# Nanobody variants against amicyanin

The target is amicyanin from Alphaproteobacteria.

Target sequence: MLSSAITAPVTAADSSQITIQSFAFSPQDITVPIGTTVTWTNRDQEIHQVVSATKTFRSAALDTGDAFSYAFTAAGTFQYTCTLHPHMTGTVHVVAKP

Starting nanobody, numbered sequentially: QVQLVESGGGSVQAGGSLRLSCAASGKIDSDYIMGWFRQAPGKEREGVAALVIKIDWTYYADSVKGRFTVSLDNAKNTVYLQMNSLKPEDTALYYCAAKKGYSGRVRDPKNYAYWGQGTQVTVSA

Computed backbone of the complex, before any changes:
Amino acid sequence: MLSSAITAPVTAADSSQITIQSFAFSPQDITVPIGTTVTWTNRDQEIHQVVSATKTFRSAALDTGDAFSYAFTAAGTFQYTCTLHPHMTGTVHVVAKP
Amino acid sequence: QVQLVESGGGSVQAGGSLRLSCAASGKIDSDYIMGWFRQAPGKEREGVAALVIKIDWTYYADSVKGRFTVSLDNAKNTVYLQMNSLKPEDTALYYCAAKKGYSGRVRDPKNYAYWGQGTQVTVSA
């Protein structure tokens, strides 16, 4: 596997961001390696929740500006939704590291 | 078509406790949000707490966090506000309110369709 050359100084751990806005998760589908922490941040005025279909992760209610983070330690496909708005869906694909 | 009646208000010294009740006459199903609001003289009505029944989660204003607790008794169709460690600044007319649906901020009184007439809470120093 080739590591991407990132020229910007980054001091944070490996992470990926999902924004909750306009009753949607953006990006709706992401692919990350095992060990990635994914953070959902709510930018809607409405409260939302992130709940995986298999209940591997479940956030508290997220008010405006609240965030939820989950570290993915196993490969797999993780579908999730907002309990309050069930047509809001997203997917995290977690792939093995070489 | 929900009617709300608050009770349990009164006078108490600082540090005391009160429990407010909000009895509903209509069916409150899991799609309701039940809010507690208060209005002190000369101030705007402000959100104190809001129970989101579907996910069993309650919003609390920063000024009451850790002191106030909301609970729901489904059998009695009644929402409670337990107020502990009361302060003089908690003095206000307290209202129970209800909204159906998850649009808008839970702390904003403009999003609530059903209102009680209020119960007075007075906290003396």

All structures and binding effects described here are computed, not measured.

## R105H

The nanobody's Arg105, in CDR3, rests against the target's Gln45. With histidine here, predicted affinity is about unchanged, and the starting design remains the current lead. His105 hydrogen-bonds to target Asp63 and binder Tyr102 gains a backbone hydrogen bond to target His85, but binder Arg107 loses its salt bridge to Asp63. These changes may cancel out.

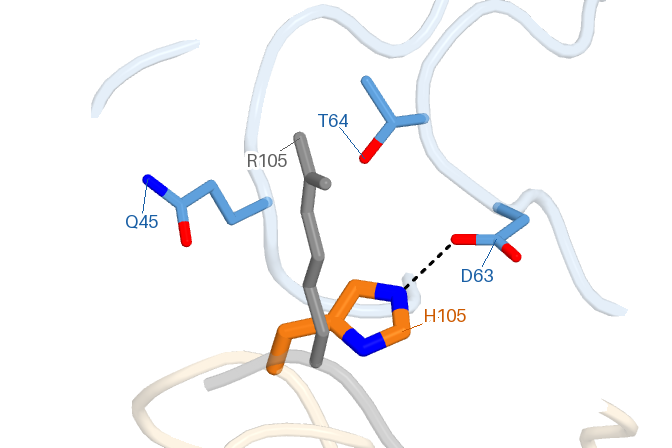
R105H near target Gln45, Asp63 and Thr64, with the old side chain gray, the new one orange and target residues blue. The close-ups each come from a single predicted structure, whose polar contacts are dashed; only those that persist from model to model count as bonds in the text.

## W57M/S103D

Trp57 in CDR2 lies against the target's Ile47 and Ala61, while Ser103 in CDR3 only grazes its Glu46. The variant is predicted to bind much worse, with no reliable placement on the target. Aspartate might be repelled by Glu46, but the two mutations cannot be separated.

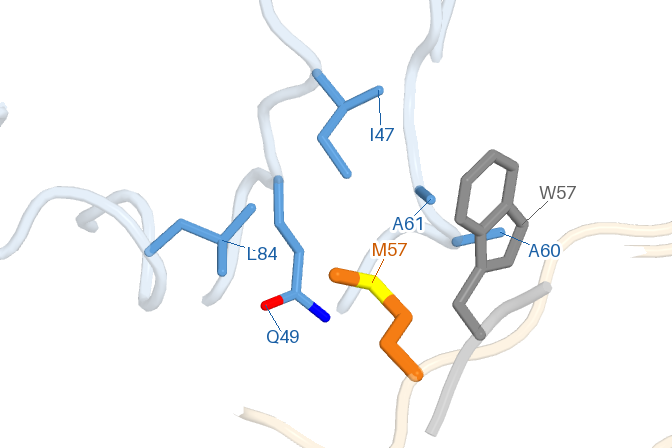
W57M beside target Ile47, Gln49, Ala60, Ala61 and Leu84.

## W57S/R105H

Serine replaces the tryptophan covering target Ile47 and Ala61, and histidine again replaces the arginine beside target Gln45. The modelled interface improves, making this the current lead.

Ser57 sits against the target's Ala60 and Ala61 and hydrogen-bonds to the Ala61 backbone, while His105 meets its Asp63 and Thr64. Binder Val52 now reaches target Ala61, and binder Ile55 reaches target Gln49 and Arg58, although Gly104 and Arg107 lose their polar bonds to the target. Since R105H alone is neutral, W57S probably drives the gain, perhaps by letting CDR2 settle closer.

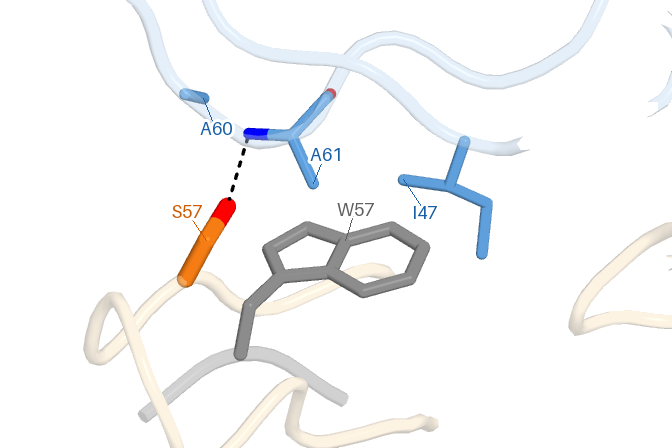
W57S beside target Ile47, Ala60 and Ala61.

## V106I

Val106 in CDR3 contacts the target's Ile47 and makes a backbone hydrogen bond to its Asp63. Isoleucine is predicted to be beneficial and joins the current lead. It keeps both interactions and also leans on Asp63. The extra carbon plausibly fills the space better, outweighing the loss of binder His105's hydrogen bond to Asp63.

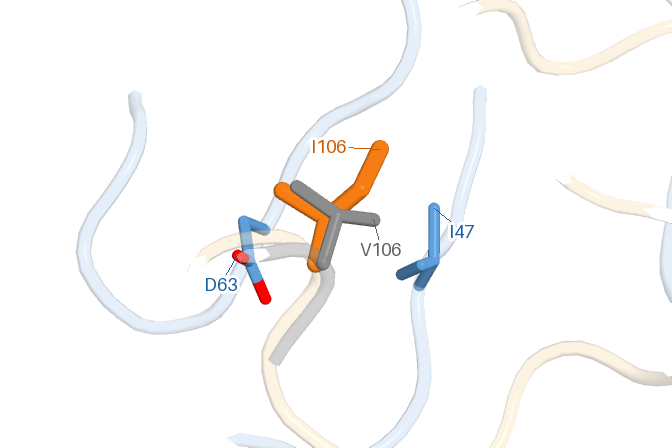
V106I between target Ile47 and Asp63.

## D56G/S103E

Asp56 in CDR2 has no lasting target contact, and Ser103 brushes the target's Gln45 and Glu46. The pair gives a large predicted loss. Gly56 makes no steady contact either, Glu103 skims Glu46, and the backbone hydrogen bonds from binder Tyr102 and Gly104 to target Ile47 and Gln45 disappear. Repulsion between the glutamates could be responsible, as could a more flexible CDR2.

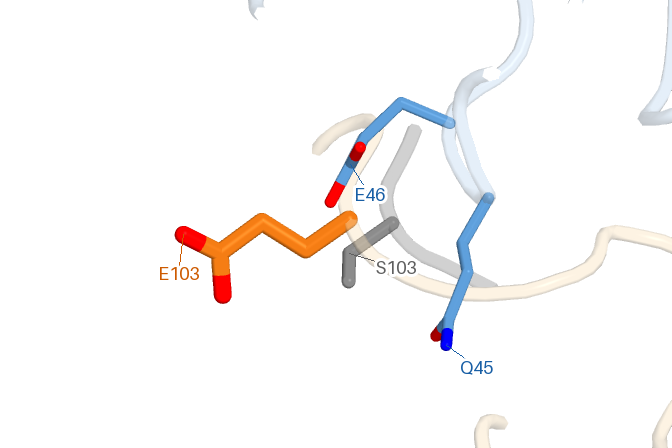
S103E near target Gln45 and Glu46.

## Y59V/I106P

Tyr59 in CDR2 makes no consistent contact with the target, whereas Ile106 touches its Ile47 and Asp63 and hydrogen-bonds to the latter through the backbone. Predicted affinity rises, and both mutations enter the current lead.

Val59 nestles against target Ile47, Ala61 and Asp63. Pro106 keeps the Ile47 contact but, lacking an amide hydrogen, cannot donate a backbone hydrogen bond. Binder Val52 shifts from target Ala61 to Ile47 and Leu84, and binder Lys54 reaches target Thr83, while CDR3 gives up its backbone pairing with target Gln45 and Ile47. Better hydrophobic packing around Ile47 may explain the gain, though neither mutation is tested alone.

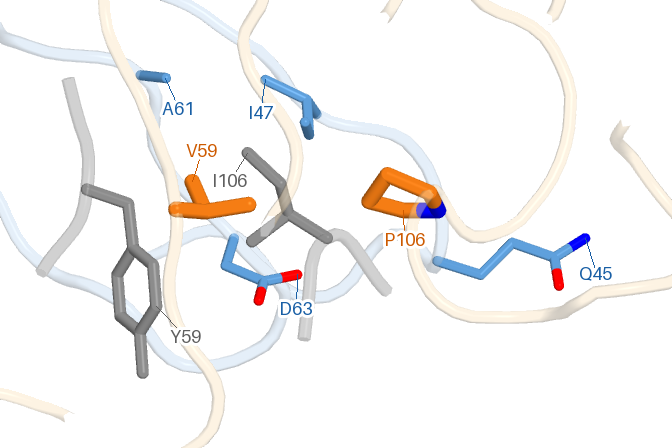
Y59V and I106P with target Gln45, Ile47, Ala61 and Asp63.

## P106I/R107S

Pro106 touches the target's Ile47, and Arg107 forms a salt bridge with its Asp63 in the current lead. This variant is predicted to bind worse. Ile106 recovers its contacts with Asp63, but Ser107 hardly reaches that residue. Binder Val59 loses target Ala61 and Asp63, and binder Val52 loses target Ile47. Both the missing charge pair and looser CDR2 packing may contribute.

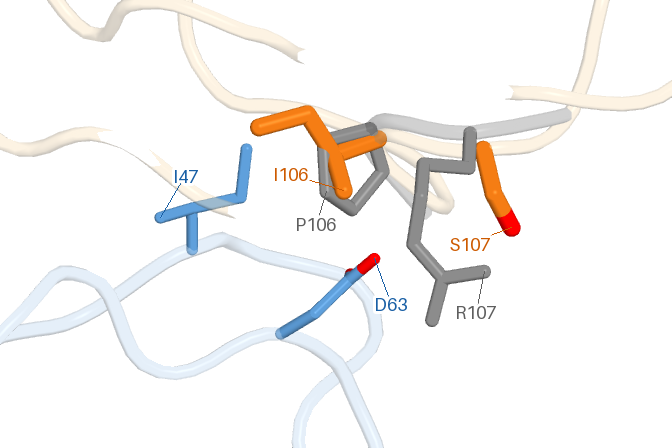
P106I/R107S with target Ile47 and Asp63, the old binder superposed on the new pose.

## R107N

Here only Arg107, the salt-bridge partner of target Asp63, changes. Predicted affinity falls. Asparagine is shorter and uncharged and makes only glancing contact with Asp63. This suggests the salt bridge matters in the current lead, even though earlier variants lose it without a net penalty.

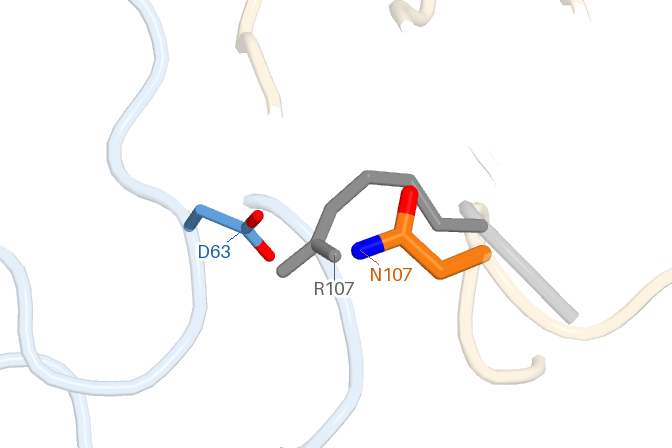
R107N beside target Asp63.

## G104S/R107K

Gly104 makes a backbone hydrogen bond to the target's Glu46, and Arg107 pairs with its Asp63. The double mutation is predicted to be deleterious. Lys107 preserves the salt bridge, whereas Ser104 loses the hydrogen bond and scarcely meets Glu46. That points toward position 104, although lysine may also be an imperfect substitute for arginine.

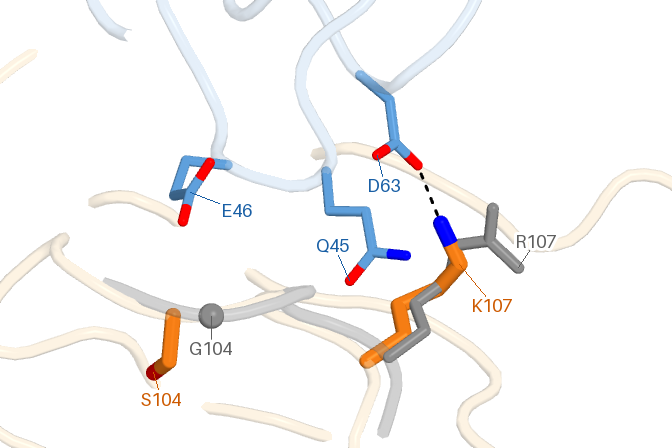
G104S/R107K with target Gln45, Glu46 and Asp63.

## V52M/S103R

Val52 in CDR2 sits against the target's Ile47 and Leu84, and Ser103 lightly touches its Glu46. The modelled interface deteriorates sharply. Met52 keeps the same partners and Arg103 reaches target Phe23, so the contacts do not explain the result. Methionine may crowd a site suited to valine, or arginine may be poorly accommodated.

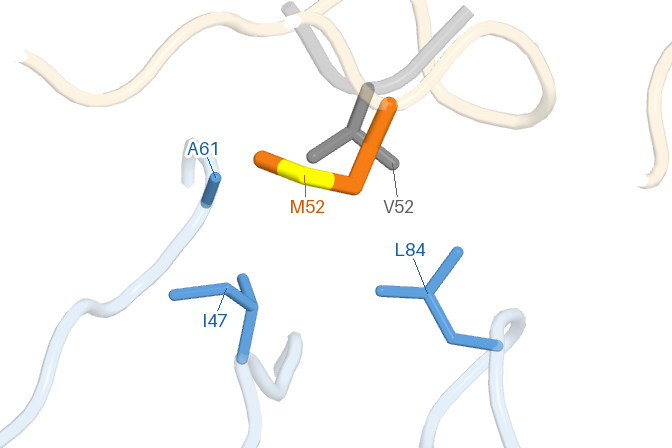
V52M beside target Ile47, Ala61 and Leu84.

## G104L

Leucine alone replaces Gly104, whose backbone bonds to target Glu46. The result is a predicted loss. The hydrogen bond disappears and Leu104 offers only marginal contact in return. Glycine can adopt backbone angles that are difficult for most residues, which may help the loop make this bond.

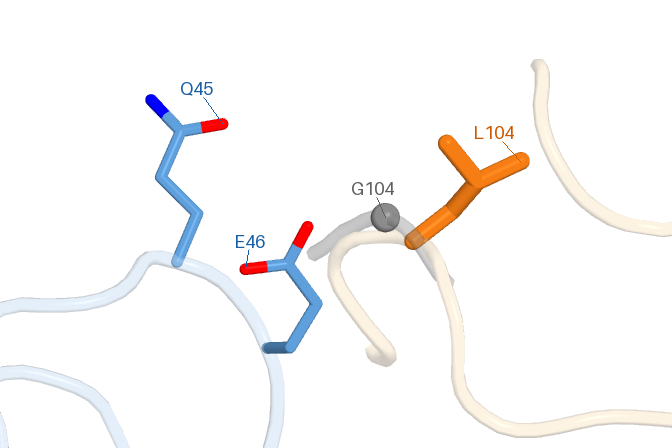
G104L near target Gln45 and Glu46.

## Y102W/G104T

Tyr102 in CDR3 lies against the target's Leu84 and His85, with a backbone hydrogen bond to His85, while Gly104 bonds to its Glu46. The variant is predicted to bind worse. Trp102 retains the tyrosine's interactions, but Thr104 loses the Glu46 bond. By analogy with G104L, threonine is the likelier cause, though tryptophan's own effect is unknown.

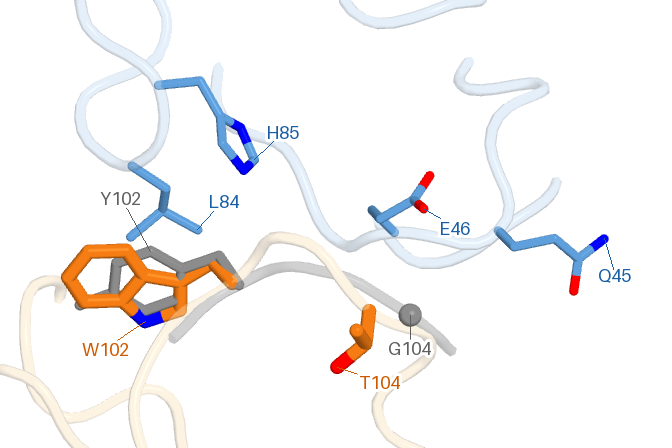
Y102W/G104T with target Gln45, Glu46, Leu84 and His85.

## S103L

Ser103, in faint contact with target Glu46, becomes leucine. The mutation is predicted to be neutral and is not carried forward. Leu103 reaches the target's Phe23 without evident benefit. There seems to be room here for a larger uncharged side chain.

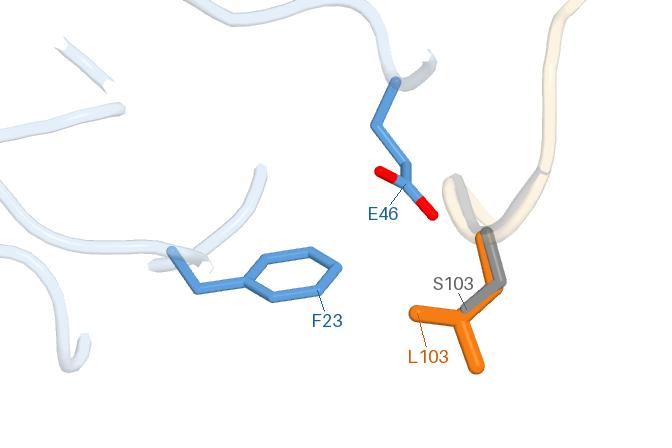
S103L near target Phe23 and Glu46.

## S57R/V59Y

Ser57 contacts the target's Ala60 and Ala61 and bonds to the Ala61 backbone, while Val59 touches its Ile47, Ala61 and Asp63. Predicted affinity falls steeply, and no dependable binding pose emerges. Two large side chains may crowd the surface around Ala61. Tyr59 is accommodated in earlier leads, so arginine or the combination is more suspect.

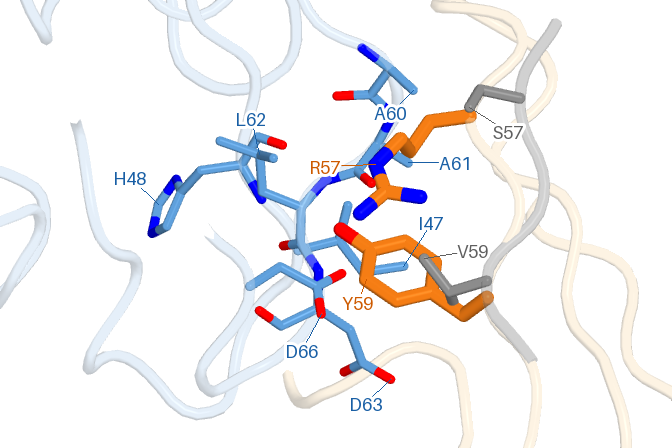
S57R/V59Y laid onto the earlier design's pose, with target Ile47, Ala60, Ala61 and Asp63 among the residues drawn.

## S57I/V59A

The same binder residues, Ser57 by target Ala60 and Ala61 and Val59 by target Ile47, Ala61 and Asp63, now become isoleucine and alanine. The pair is predicted to be strongly deleterious, leaving the binding geometry uncertain. Isoleucine cannot make serine's side-chain hydrogen bond and alanine offers less packing surface than valine, so either could contribute.

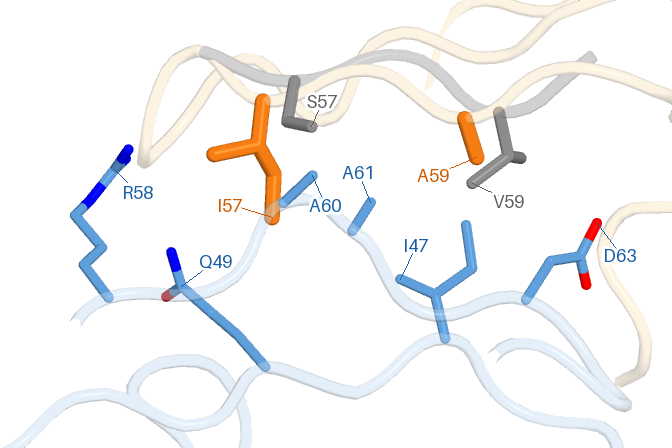
S57I/V59A with target Ile47, Gln49, Arg58, Ala60, Ala61 and Asp63.

## G104N/P106N

Asparagines replace Gly104, bonded to target Glu46, and Pro106, resting on target Ile47. The modelled interface holds about level, and the current lead stays.

Asn104 loses the Glu46 bond. Asn106, however, keeps the Ile47 contact, pairs backbone to backbone with target Gln45 and hydrogen-bonds to target Asp63. Binder Lys65 also gains a salt bridge to target Asp66. These additions may compensate, and asparagine may tolerate glycine-like backbone angles better than the other replacements at 104.

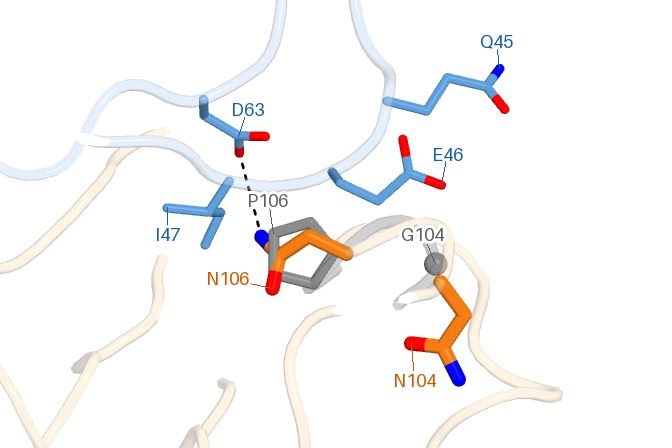
G104N/P106N with target Gln45, Glu46, Ile47 and Asp63.

## I55R/Y102R

Ile55 in CDR2 contacts the target's Gln49, Ala61, Thr83 and Leu84 and makes a backbone hydrogen bond to its Arg58. Tyr102 covers target Leu84 and His85. With arginine at both positions the variant is predicted to bind far worse, and it cannot be placed with confidence. Charged groups are probably poor replacements for the nonpolar surfaces around Leu84, and Arg55 might also be repelled by Arg58.

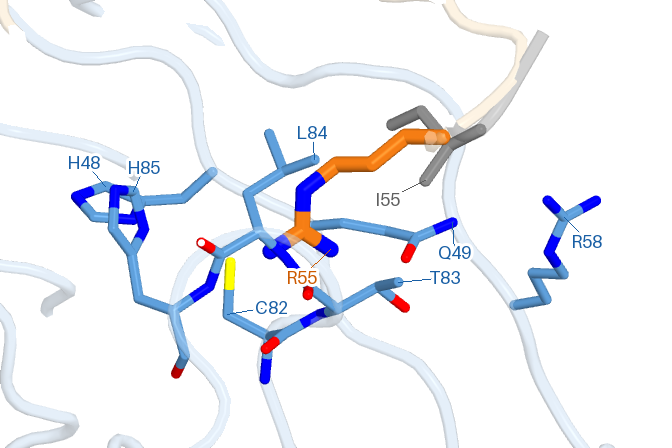
I55R laid onto the earlier design's pose, with target Gln49, Arg58, Thr83 and Leu84 among the residues drawn.

## S57D

Aspartate replaces Ser57, which lies along target Ala60 and Ala61 and bonds to the Ala61 backbone. Predicted affinity hardly moves, so serine stays. Asp57 keeps the hydrogen bond and the Ala61 contact, though it loses Ala60 and binder Ile55 slips off target Leu84. A short side chain able to make this bond appears sufficient.

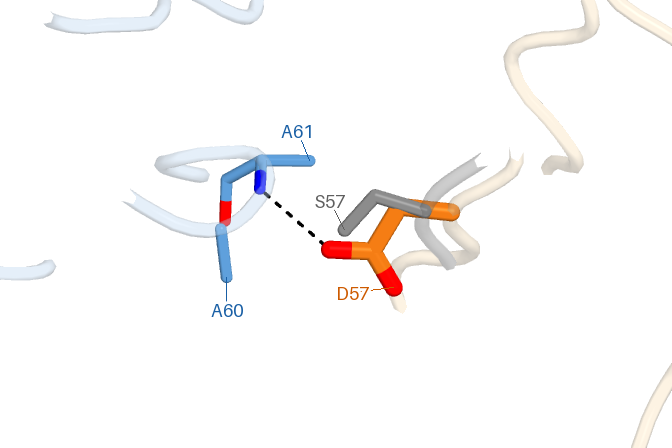
S57D beside target Ala60 and Ala61.

## Y102V

Tyr102, which spans target Leu84 and His85 and bonds to His85 through its backbone, is changed alone to valine. The predicted loss is large. Val102 still touches Leu84 but loses both the packing and the hydrogen bond with His85. Hydrophobicity alone seems insufficient, and an aromatic ring may be needed to cover both residues and position the loop.

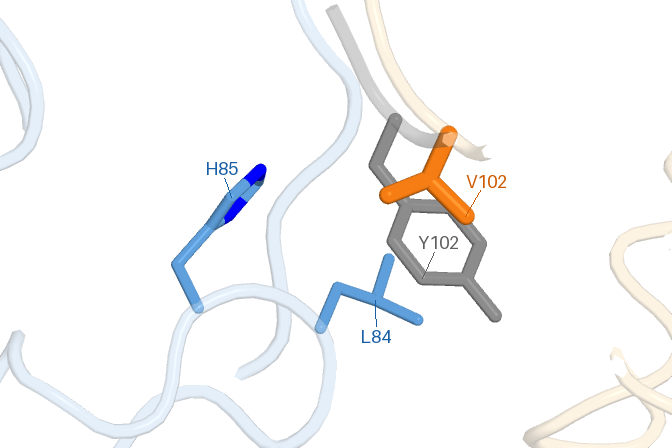
Y102V beside target Leu84 and His85.

## The final design

The best design overall is the lead established by Y59V/I106P, which differs from the start by W57S/Y59V/R105H/V106P. It is predicted to bind far better than the starting nanobody, and its interface is modelled with confidence.

Final sequence: QVQLVESGGGSVQAGGSLRLSCAASGKIDSDYIMGWFRQAPGKEREGVAALVIKIDSTVYADSVKGRFTVSLDNAKNTVYLQMNSLKPEDTALYYCAAKKGYSGHPRDPKNYAYWGQGTQVTVSA

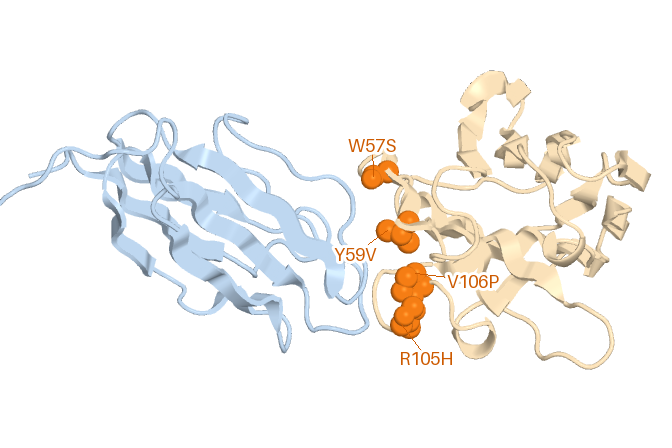
The final complex, with the target pale blue, the binder pale orange and side chains that differ from the start as orange spheres.

## What amicyanin wants from a binder

The predictions favor nonpolar coverage of the target's Ile47, Ala61 and Leu84, all in loops. Binder Val52, Ile55, Val59 and Pro106 supply it, with Lys54 also lying against target Thr83 and Leu84. At binder position 102 they favor an aromatic ring spanning target Leu84 and His85, with tyrosine the best supported.

Around this core, the models prefer a short polar residue at binder position 57, serine or aspartate, to bond with the target's Ala61 backbone. They also favor Gly104 for its backbone bond to target Glu46 and Arg107 for its salt bridge to target Asp63. There is some latitude elsewhere in CDR3: leucine is tolerated at 103, arginine and histidine perform similarly at 105 in the starting design, and asparagine serves at 106 when paired with Asn104.

The clearest changes to avoid, each predicted to be deleterious alone, are valine at 102, leucine at 104 and asparagine at 107. Charged residues at 103, arginines around target Leu84 and methionine at 52, along with methionine, isoleucine or arginine at 57, all accompany large predicted losses. They appear only in double mutants, so the case against each is less certain.